# A nanobody against the TPR repeat-containing protein YrrB

Target, YrrB from Halodesulfovibrio (possibly a single domain): MSDYQTLKVLGEYHLALGDTLKAIECFEGAMELNNESSEPLLGLAAVSIFAGDHDGALSLYMKAAAMEKSARAHAGIGLVLAEQGKHDESFTHFLTALSINPVDKVALNCLLQQGYSTERVEEILPAFARALEEDETDTAVRFSYATCLFSTNRKDESIAEFNKILRLDPEHKATKEVLTHIAA

Starting nanobody: QVQLVESGGGLVQAGGSLRLACIASGRTSSLDSMAWFRQAPGKEREFVAAIRLKHGVKYYGESVKGRFTISRDNAKNTVYLQMNRLKPEDTAVYFCAASNRKRISGDDPESWDFWGQGTQVTVSS

Predicted starting complex, target first:
């Protein structure tokens, strides 16, 4: 593992422990070793979130997104904008994150939550379908997709997706319970 | 040499707010970090907040996190400490500190190269 990769991993480790001073030092060191990578800026943005500095985090995420395509940067931007109540801009950034990495779990989960809370569930269906094309075995994502299909009056498609879960995991209790209710 | 001058201290009621400023002058182009420390009577200096000037990342002591905010004026060598929801326990002399070293331990006063004279903050009930 290179010195650059070592510092990135140590930065994440110290941040997870809440040792923000050591995390900052590690990410700064990584920036010195590779000033063309956005990943240390993403680490510093996470430190800013931990410190409660959401405006500072937004600035760092935007700088990272300007440097290279980064699903993590756009997901971070979306999270901060959602907390600010800027739901349309937040939605766009989550979709951009998913265009870069279709299986980004943060972006998918945030998009799901916002789709329901803002009554835009129909708009998120293509992102979930794309995620399942990339990983056909993700039961959690498929369960969410099937639920979204049902909530948008696409019952037959919903049942088909729930049955795909049961082909992989016949003992999936949540799916069996939901199918009992909607198939009756 | 770097000189640091604090201002904005004073007397305030519990629950109130104050804004401190620290102006850096002299050879400021090499500064890497600026910080606030405080010292209550009979106690050691306690770390309050710091900002890394290169990228603006901030960090805070546990006793002030959520109540105090460090910020800086991009056009000036000035940092501010916005102190909200002040408590009598916040009574102290507040010192501005700066360092031109890239890697510092942050909360250790001995790691900071330059210090101001301090400004008194008194919080009454």
């Amino acid at each position: 593992m290179s010195d650059y990769q070592t510092l990135k991993v140590l930065g994440e480790y110290h941040l997870a422990l809440g040792d923000t001073l050591k995390a900052i030092e590690c990410f700064e060191g990584a920036m010195e070793l590779n000033n063309e990578s956005s990943e240390p800026l993403l680490g510093l943005a996470a430190v800013s979130i931990f410190a409660g500095d959401h405006d500072g985090a937004l600035s760092l995420y935007m700088k990272a997104a300007a440097m290279e395509k980064s699903a993590r940067a756009h997901a971070g931007i979306g999270l901060v904008l959602a907390e600010q109540g800027k739901h349309d801009e937040s939605f766009t950034h989550f979709l951009t994150a998913l265009s870069i990495n279709p299986v980004d779990k943060v972006a998918l989960n945030c998009l799901l939550q916002q789709g329901y809370s803002t009554e835009r569930v129909e708009e998120i269906l293509p992102a979930f379908a794309r995620a399942l094309e990339e990983d056909e075995t993700d039961t959690a994502v498929r369960f969410s997709y099937a639920t979204c299909l049902f909530s948008t009056n696409r019952k037959d498609e919903s049942i088909a997706e729930f049955n795909k879960i049961l082909r992989l995991d016949p003992e999936h209790k949540a799916t069996k319970e939901v199918l009992t209710h909607i198939a009756a | 040499q770097v000189q640091l001058v604090e201002s904005g201290g004073g007397l305030v009621q519990a629950g109130g707010s104050l804004r401190l400023a620290c102006i850096a002058s002299g050879r400021t182009s090499s500064l890497d970090s600026m910080a606030w420390f405080r010292q209550a009577p009979g106690k050691e200096r306690e770390f309050v907040a710091a900002i890394r000037l290169k990228h603006g990342v901030k960090y805070y002591g546990e006793s002030v996190k959520g109540r105090f905010t460090i910020s800086r004026d991009n056009a000036k060598n000035t940092v501010y400490l916005q102190m909200n929801r002040l408590k009598p326990e916040d009574t102290a002399v507040y010192f501005c500190a700066a360092s031109n070293r890239k890697r510092i331990s942050g909360d250790d006063p001995e790691s900071w190269d330059f210090w101001g004279q301090g400004t008194q903050v008194t919080v009454s009930s």

The site was largely helical. On the target, Leu21, Ile24, Met31, Leu41, Leu44 and Val47 offered hydrophobic surface, alongside acidic Glu25, Glu28, Glu32 and the loop residue Asp53. The nanobody engaged it through CDR2 and CDR3, while its framework Lys65 hydrogen-bonded to the backbone of target Phe50 and packed against target Ala51. Numbering is sequential along each chain, without an antibody scheme, and all substitutions are in the nanobody.

The structures were generated by a model and the binding effects predicted from them; nothing was measured.

## CDR2 and the target's Asp53 loop

The K58R variant was predicted to be a much weaker binder than the starting design. Lys58 had lain against target Asp53 and formed a salt bridge with it, whereas the arginine design could not be placed reliably. Since the charge was kept, the broader guanidinium group may have fitted poorly.

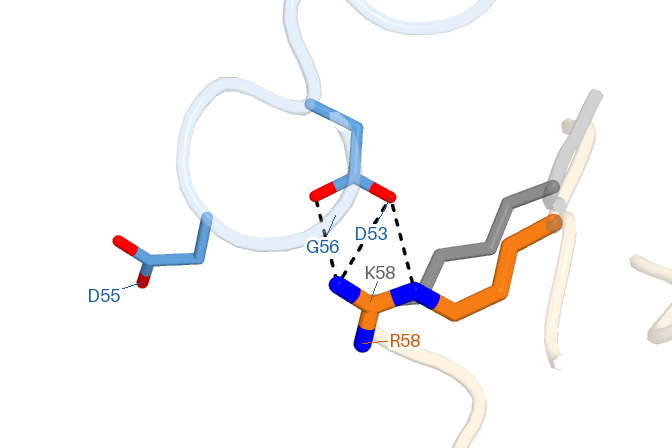
K58R near target Asp53, Asp55 and Gly56, with the old side chain gray, the new one orange and target residues blue. Here and below, any dashes link polar atoms that lie close in one sampled model; some don't hold up in repeat predictions, and the text doesn't count them.

## The CDR loops around target Leu21 and Glu28

Predicted binding after G106R+D107E was far worse than that of the starting design. In CDR3, Gly106 had only grazed target Leu21, while Asp107 rested on it. No dependable pose emerged, and the two substitutions could not be judged separately.

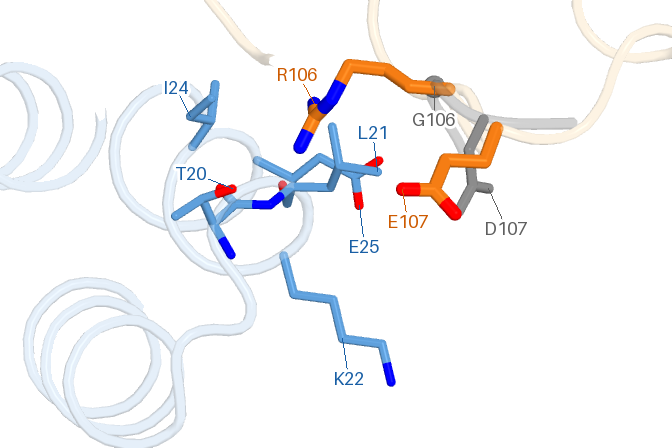
G106R+D107E laid onto the earlier design's pose, near target Leu21, Ile24 and Glu25.

H55N+D107N seemed, in the model, to hurt binding badly. His55 in CDR2 had hydrogen-bonded to target Glu28 and packed against it and target Leu44. Asparagine would offer less surface there, but the pose was uncertain, and the simultaneous change beside target Leu21 could also have been responsible.

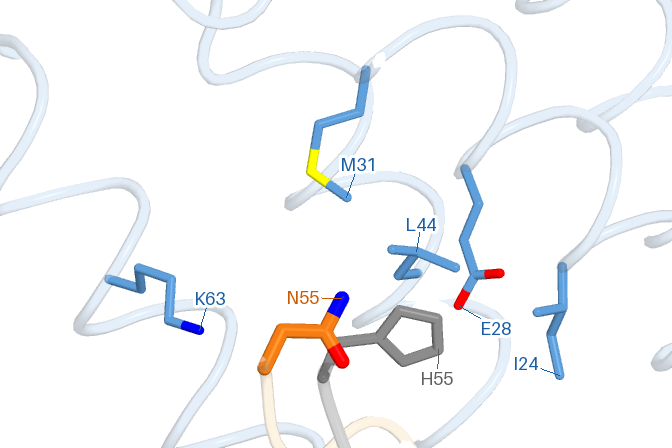
H55N among target Ile24, Glu28, Met31 and Leu44.

Modeling suggested that, upon D107Y, the nanobody gained affinity over the starting design. Like the aspartate, Tyr107 lay on target Leu21, but an aromatic ring is probably a better partner for leucine than a carboxylate, and it removed a negative charge from an acidic site. Nanobody Arg52 also gained packing with target Glu28, and nanobody Val57 with target Val47. This became the best design so far.

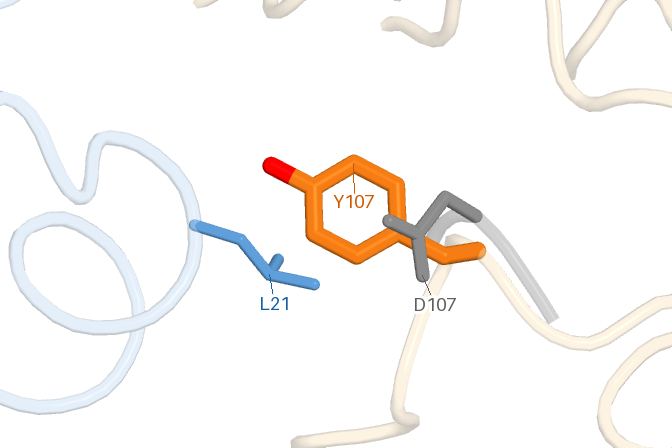
D107Y beside target Leu21.

Given G106D on that Tyr107 background, the model expected diminished binding. Aspartate made fuller contact with target Leu21 than glycine had, but brought its charge close to target Glu25. Repulsion plausibly outweighed the added contact.

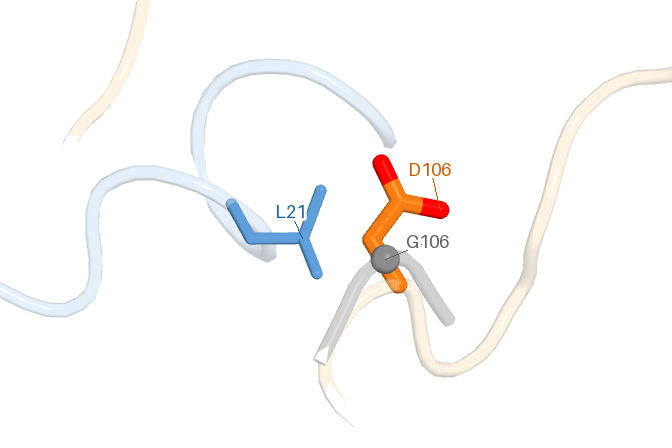
G106D beside target Leu21.

In this model, G106T left the nanobody much worse at binding than the best design so far. Glycine's light touch on target Leu21 gave way to an unsettled pose. Threonine is neutral, so charge could not be the whole problem at this position.

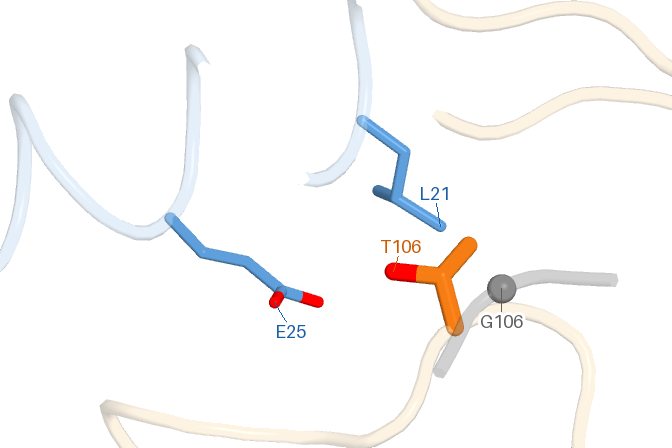
G106T near target Leu21 and Glu25.

The G106L variant, set against the same design, was also a far weaker predicted binder. Leucine might have paired with target Leu21, but the model found no convincing placement. Every side chain tried here fared worse than glycine, suggesting that the loop needed its small size or backbone freedom. The contacts did not explain why aspartate cost less.

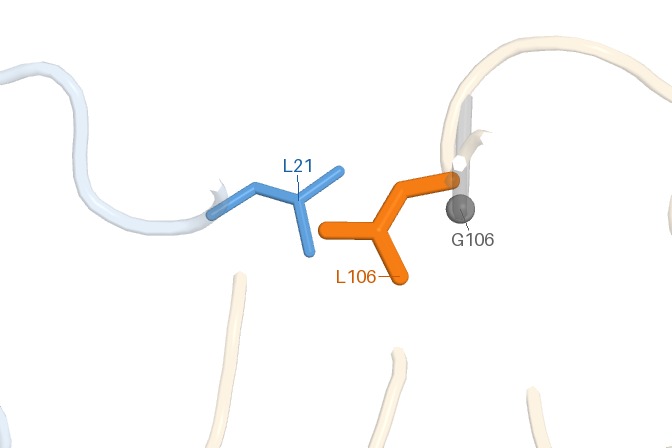
G106L laid onto the earlier design's pose, beside target Leu21.

## The acidic stretch from target Glu25 to Glu32

Computed binding after R52Y+S105T was worse than that of the best design so far. Arg52 in CDR2 had packed against target Glu28 and formed a salt bridge with it, while Ser105 in CDR3 brushed target Leu21 and Glu25. Tyrosine could not supply that bridge, although with two changes and no reliable pose the cause remained open.

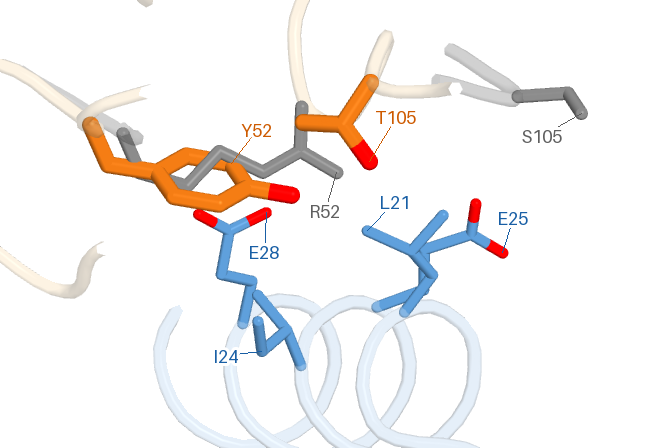
R52Y+S105T near target Leu21, Ile24, Glu25 and Glu28.

R103Q+S105A seemed to help predicted binding. Arg103 in CDR3 had formed a salt bridge with target Glu32, whereas glutamine merely grazed target Glu25. Ala105 kept only the serine's faint contact with target Leu21.

The gains lay elsewhere. Nanobody Ile104 settled onto target Leu21 and Ile24, and nanobody His55 reached target Met31 while giving up its hydrogen bond and packing with target Glu28. Nanobody Val57 lost target Val47. The new hydrophobic packing may have more than repaid these losses, though neither substitution could be credited alone. Both were carried forward with Tyr107.

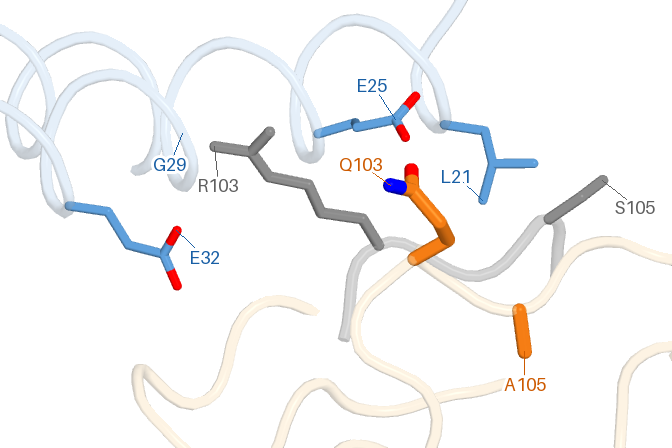
R103Q+S105A near target Leu21, Glu25 and Glu32.

## CDR2 and the surface around target Leu44

Modeling suggested that, upon H55R, the nanobody lost much of its affinity relative to this new best design. His55 had been lying on target Met31 and Leu44, and the arginine design had no trustworthy pose. Despite the nearby glutamates, a long, charged side chain probably suited that hydrophobic patch poorly.

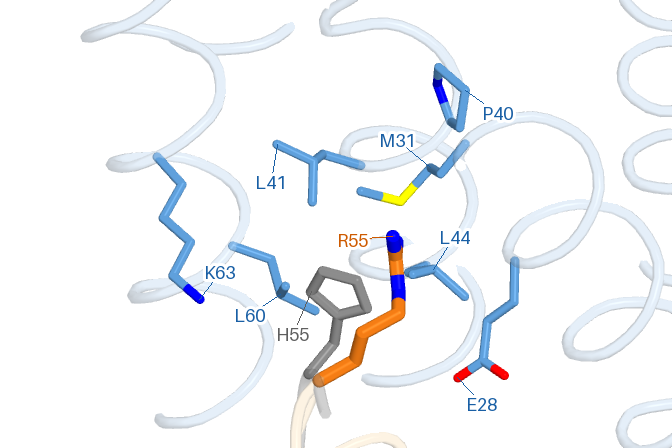
H55R laid onto the earlier design's pose, among target Glu28, Met31, Leu41, Leu44 and Lys63.

Given H55Y instead, the model expected improved binding. Tyrosine kept histidine's contacts with target Met31 and Leu44 and added target Glu28 and Leu41, so the larger ring apparently covered the patch more fully. Nanobody Arg52 picked up packing with target Ile24 as nanobody Tyr59 lost it. Tyr55 joined the three substitutions already kept.

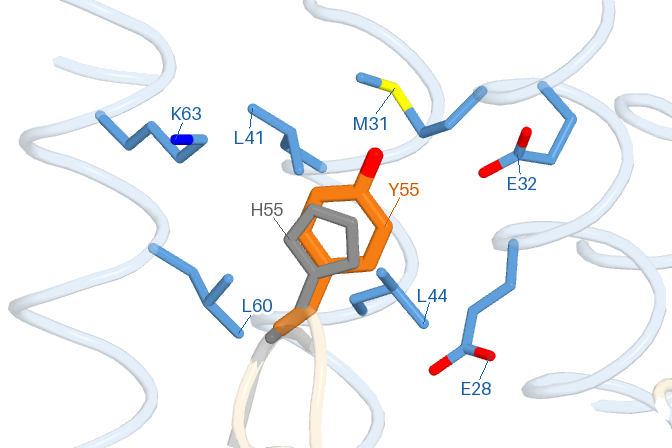
H55Y among target Glu28, Met31, Leu41 and Leu44.

In this model, V57F+K58Y left the nanobody far worse at binding than the best design so far. Phe57 extended valine's contacts with target Ile24 and Leu44 to target Val47 and Leu60, and nanobody Lys65 gained a hydrogen bond to the backbone of target Ala51. However, Tyr58 offered target Asp53 only a hydrogen bond in place of lysine's salt bridge and packing. Nanobody Tyr55 also lost target Leu41 and Leu44, and nanobody Arg52 lost target Ile24. The added bulk may have displaced CDR2, but its cost could not be separated from that of the missing charge.

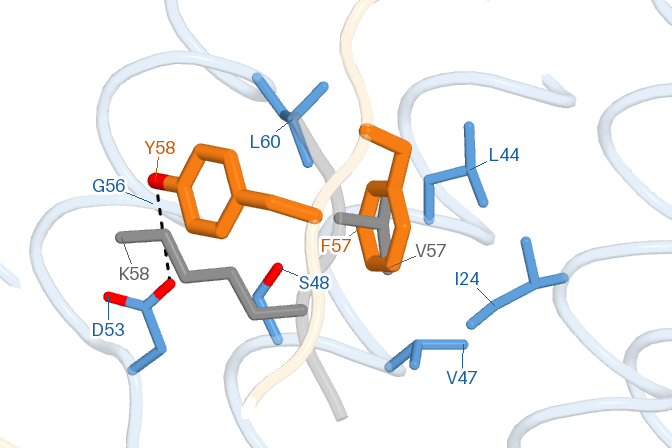
V57F+K58Y near target Ile24, Leu44, Val47, Asp53 and Leu60.

The Y55F variant, set against the best design so far, was predicted to bind about equally well. Phenylalanine met target Glu28, Met31, Leu41 and Leu44 just as tyrosine had, implying that the ring did the work and the hydroxyl added little. Tyr55 was retained.

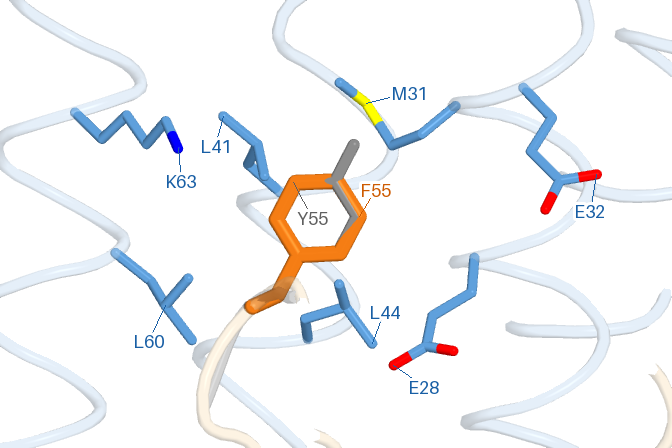
Y55F among target Glu28, Met31, Leu41 and Leu44.

Predicted binding after Y55I was much worse than with tyrosine. Isoleucine still contacted target Glu28, Met31 and Leu44 but no longer reached Leu41, and nanobody Arg52 lost its packing on target Ile24. Hydrophobicity alone seemed insufficient without the reach and flat face of a large ring.

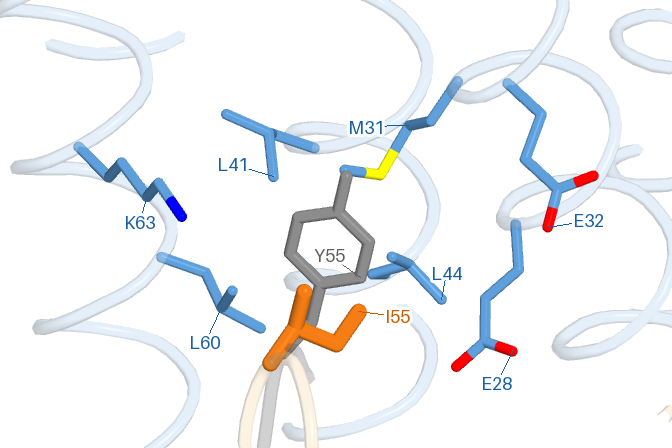
Y55I among target Glu28, Met31, Leu41 and Leu44.

R52L seemed, in the model, to hurt binding severely compared with the best design so far. Arginine had packed against target Ile24 and Glu28 and paired with the glutamate's charge. The shorter, neutral leucine only skimmed both, so the loss probably reflected both the missing salt bridge and the looser packing.

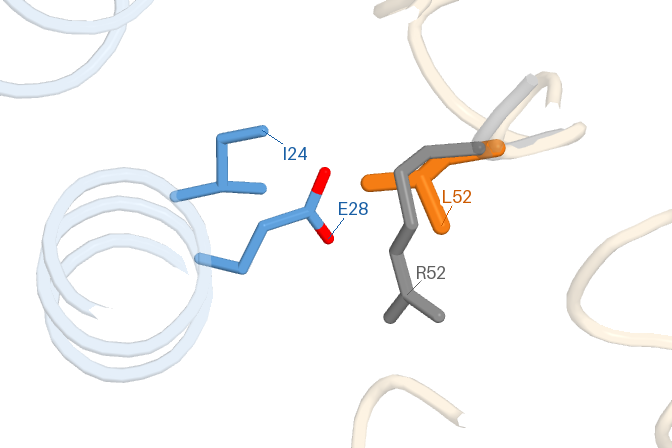
R52L beside target Ile24 and Glu28.

## The whole interface

The best design overall carried H55Y+R103Q+S105A+D107Y: QVQLVESGGGLVQAGGSLRLACIASGRTSSLDSMAWFRQAPGKEREFVAAIRLKYGVKYYGESVKGRFTISRDNAKNTVYLQMNRLKPEDTAVYFCAASNRKQIAGYDPESWDFWGQGTQVTVSS

It was predicted to bind far better than the starting nanobody, although its modelled interface was only moderately confident. Target Glu32, originally paired with nanobody Lys102, now formed a salt bridge with nanobody Lys54.

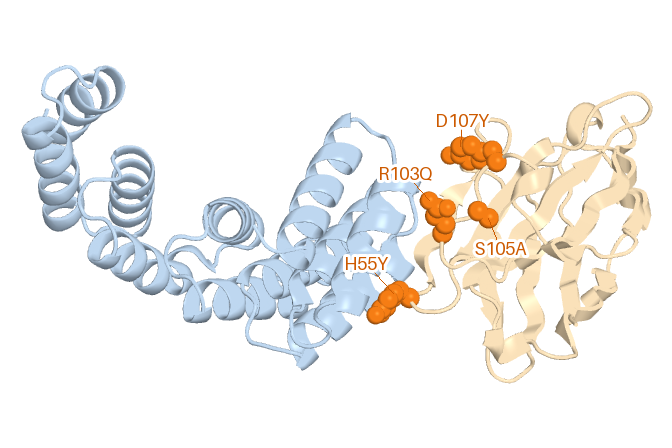
The final complex, with the target pale blue, the nanobody pale orange and side chains that differ from the start shown as orange spheres.

The predictions favored broad hydrophobic packing supported by well-placed positive charges. In CDR2, that meant tyrosine or phenylalanine at 55 over target Met31, Leu41 and Leu44, with Val57 against target Ile24 and Leu44. Arg52 suited target Glu28, and Lys58 suited target Asp53. Around target Leu21, the preferred arrangement used the nanobody's Tyr59, Ile104 and Tyr107, with glycine kept at 106 and Gln103 and Ala105 taken as a pair.

The predictions argued against replacing the nanobody's Gly106, removing the charge at 52, putting arginine or isoleucine at 55, exchanging Lys58 for arginine, or making 57 and 58 aromatic together.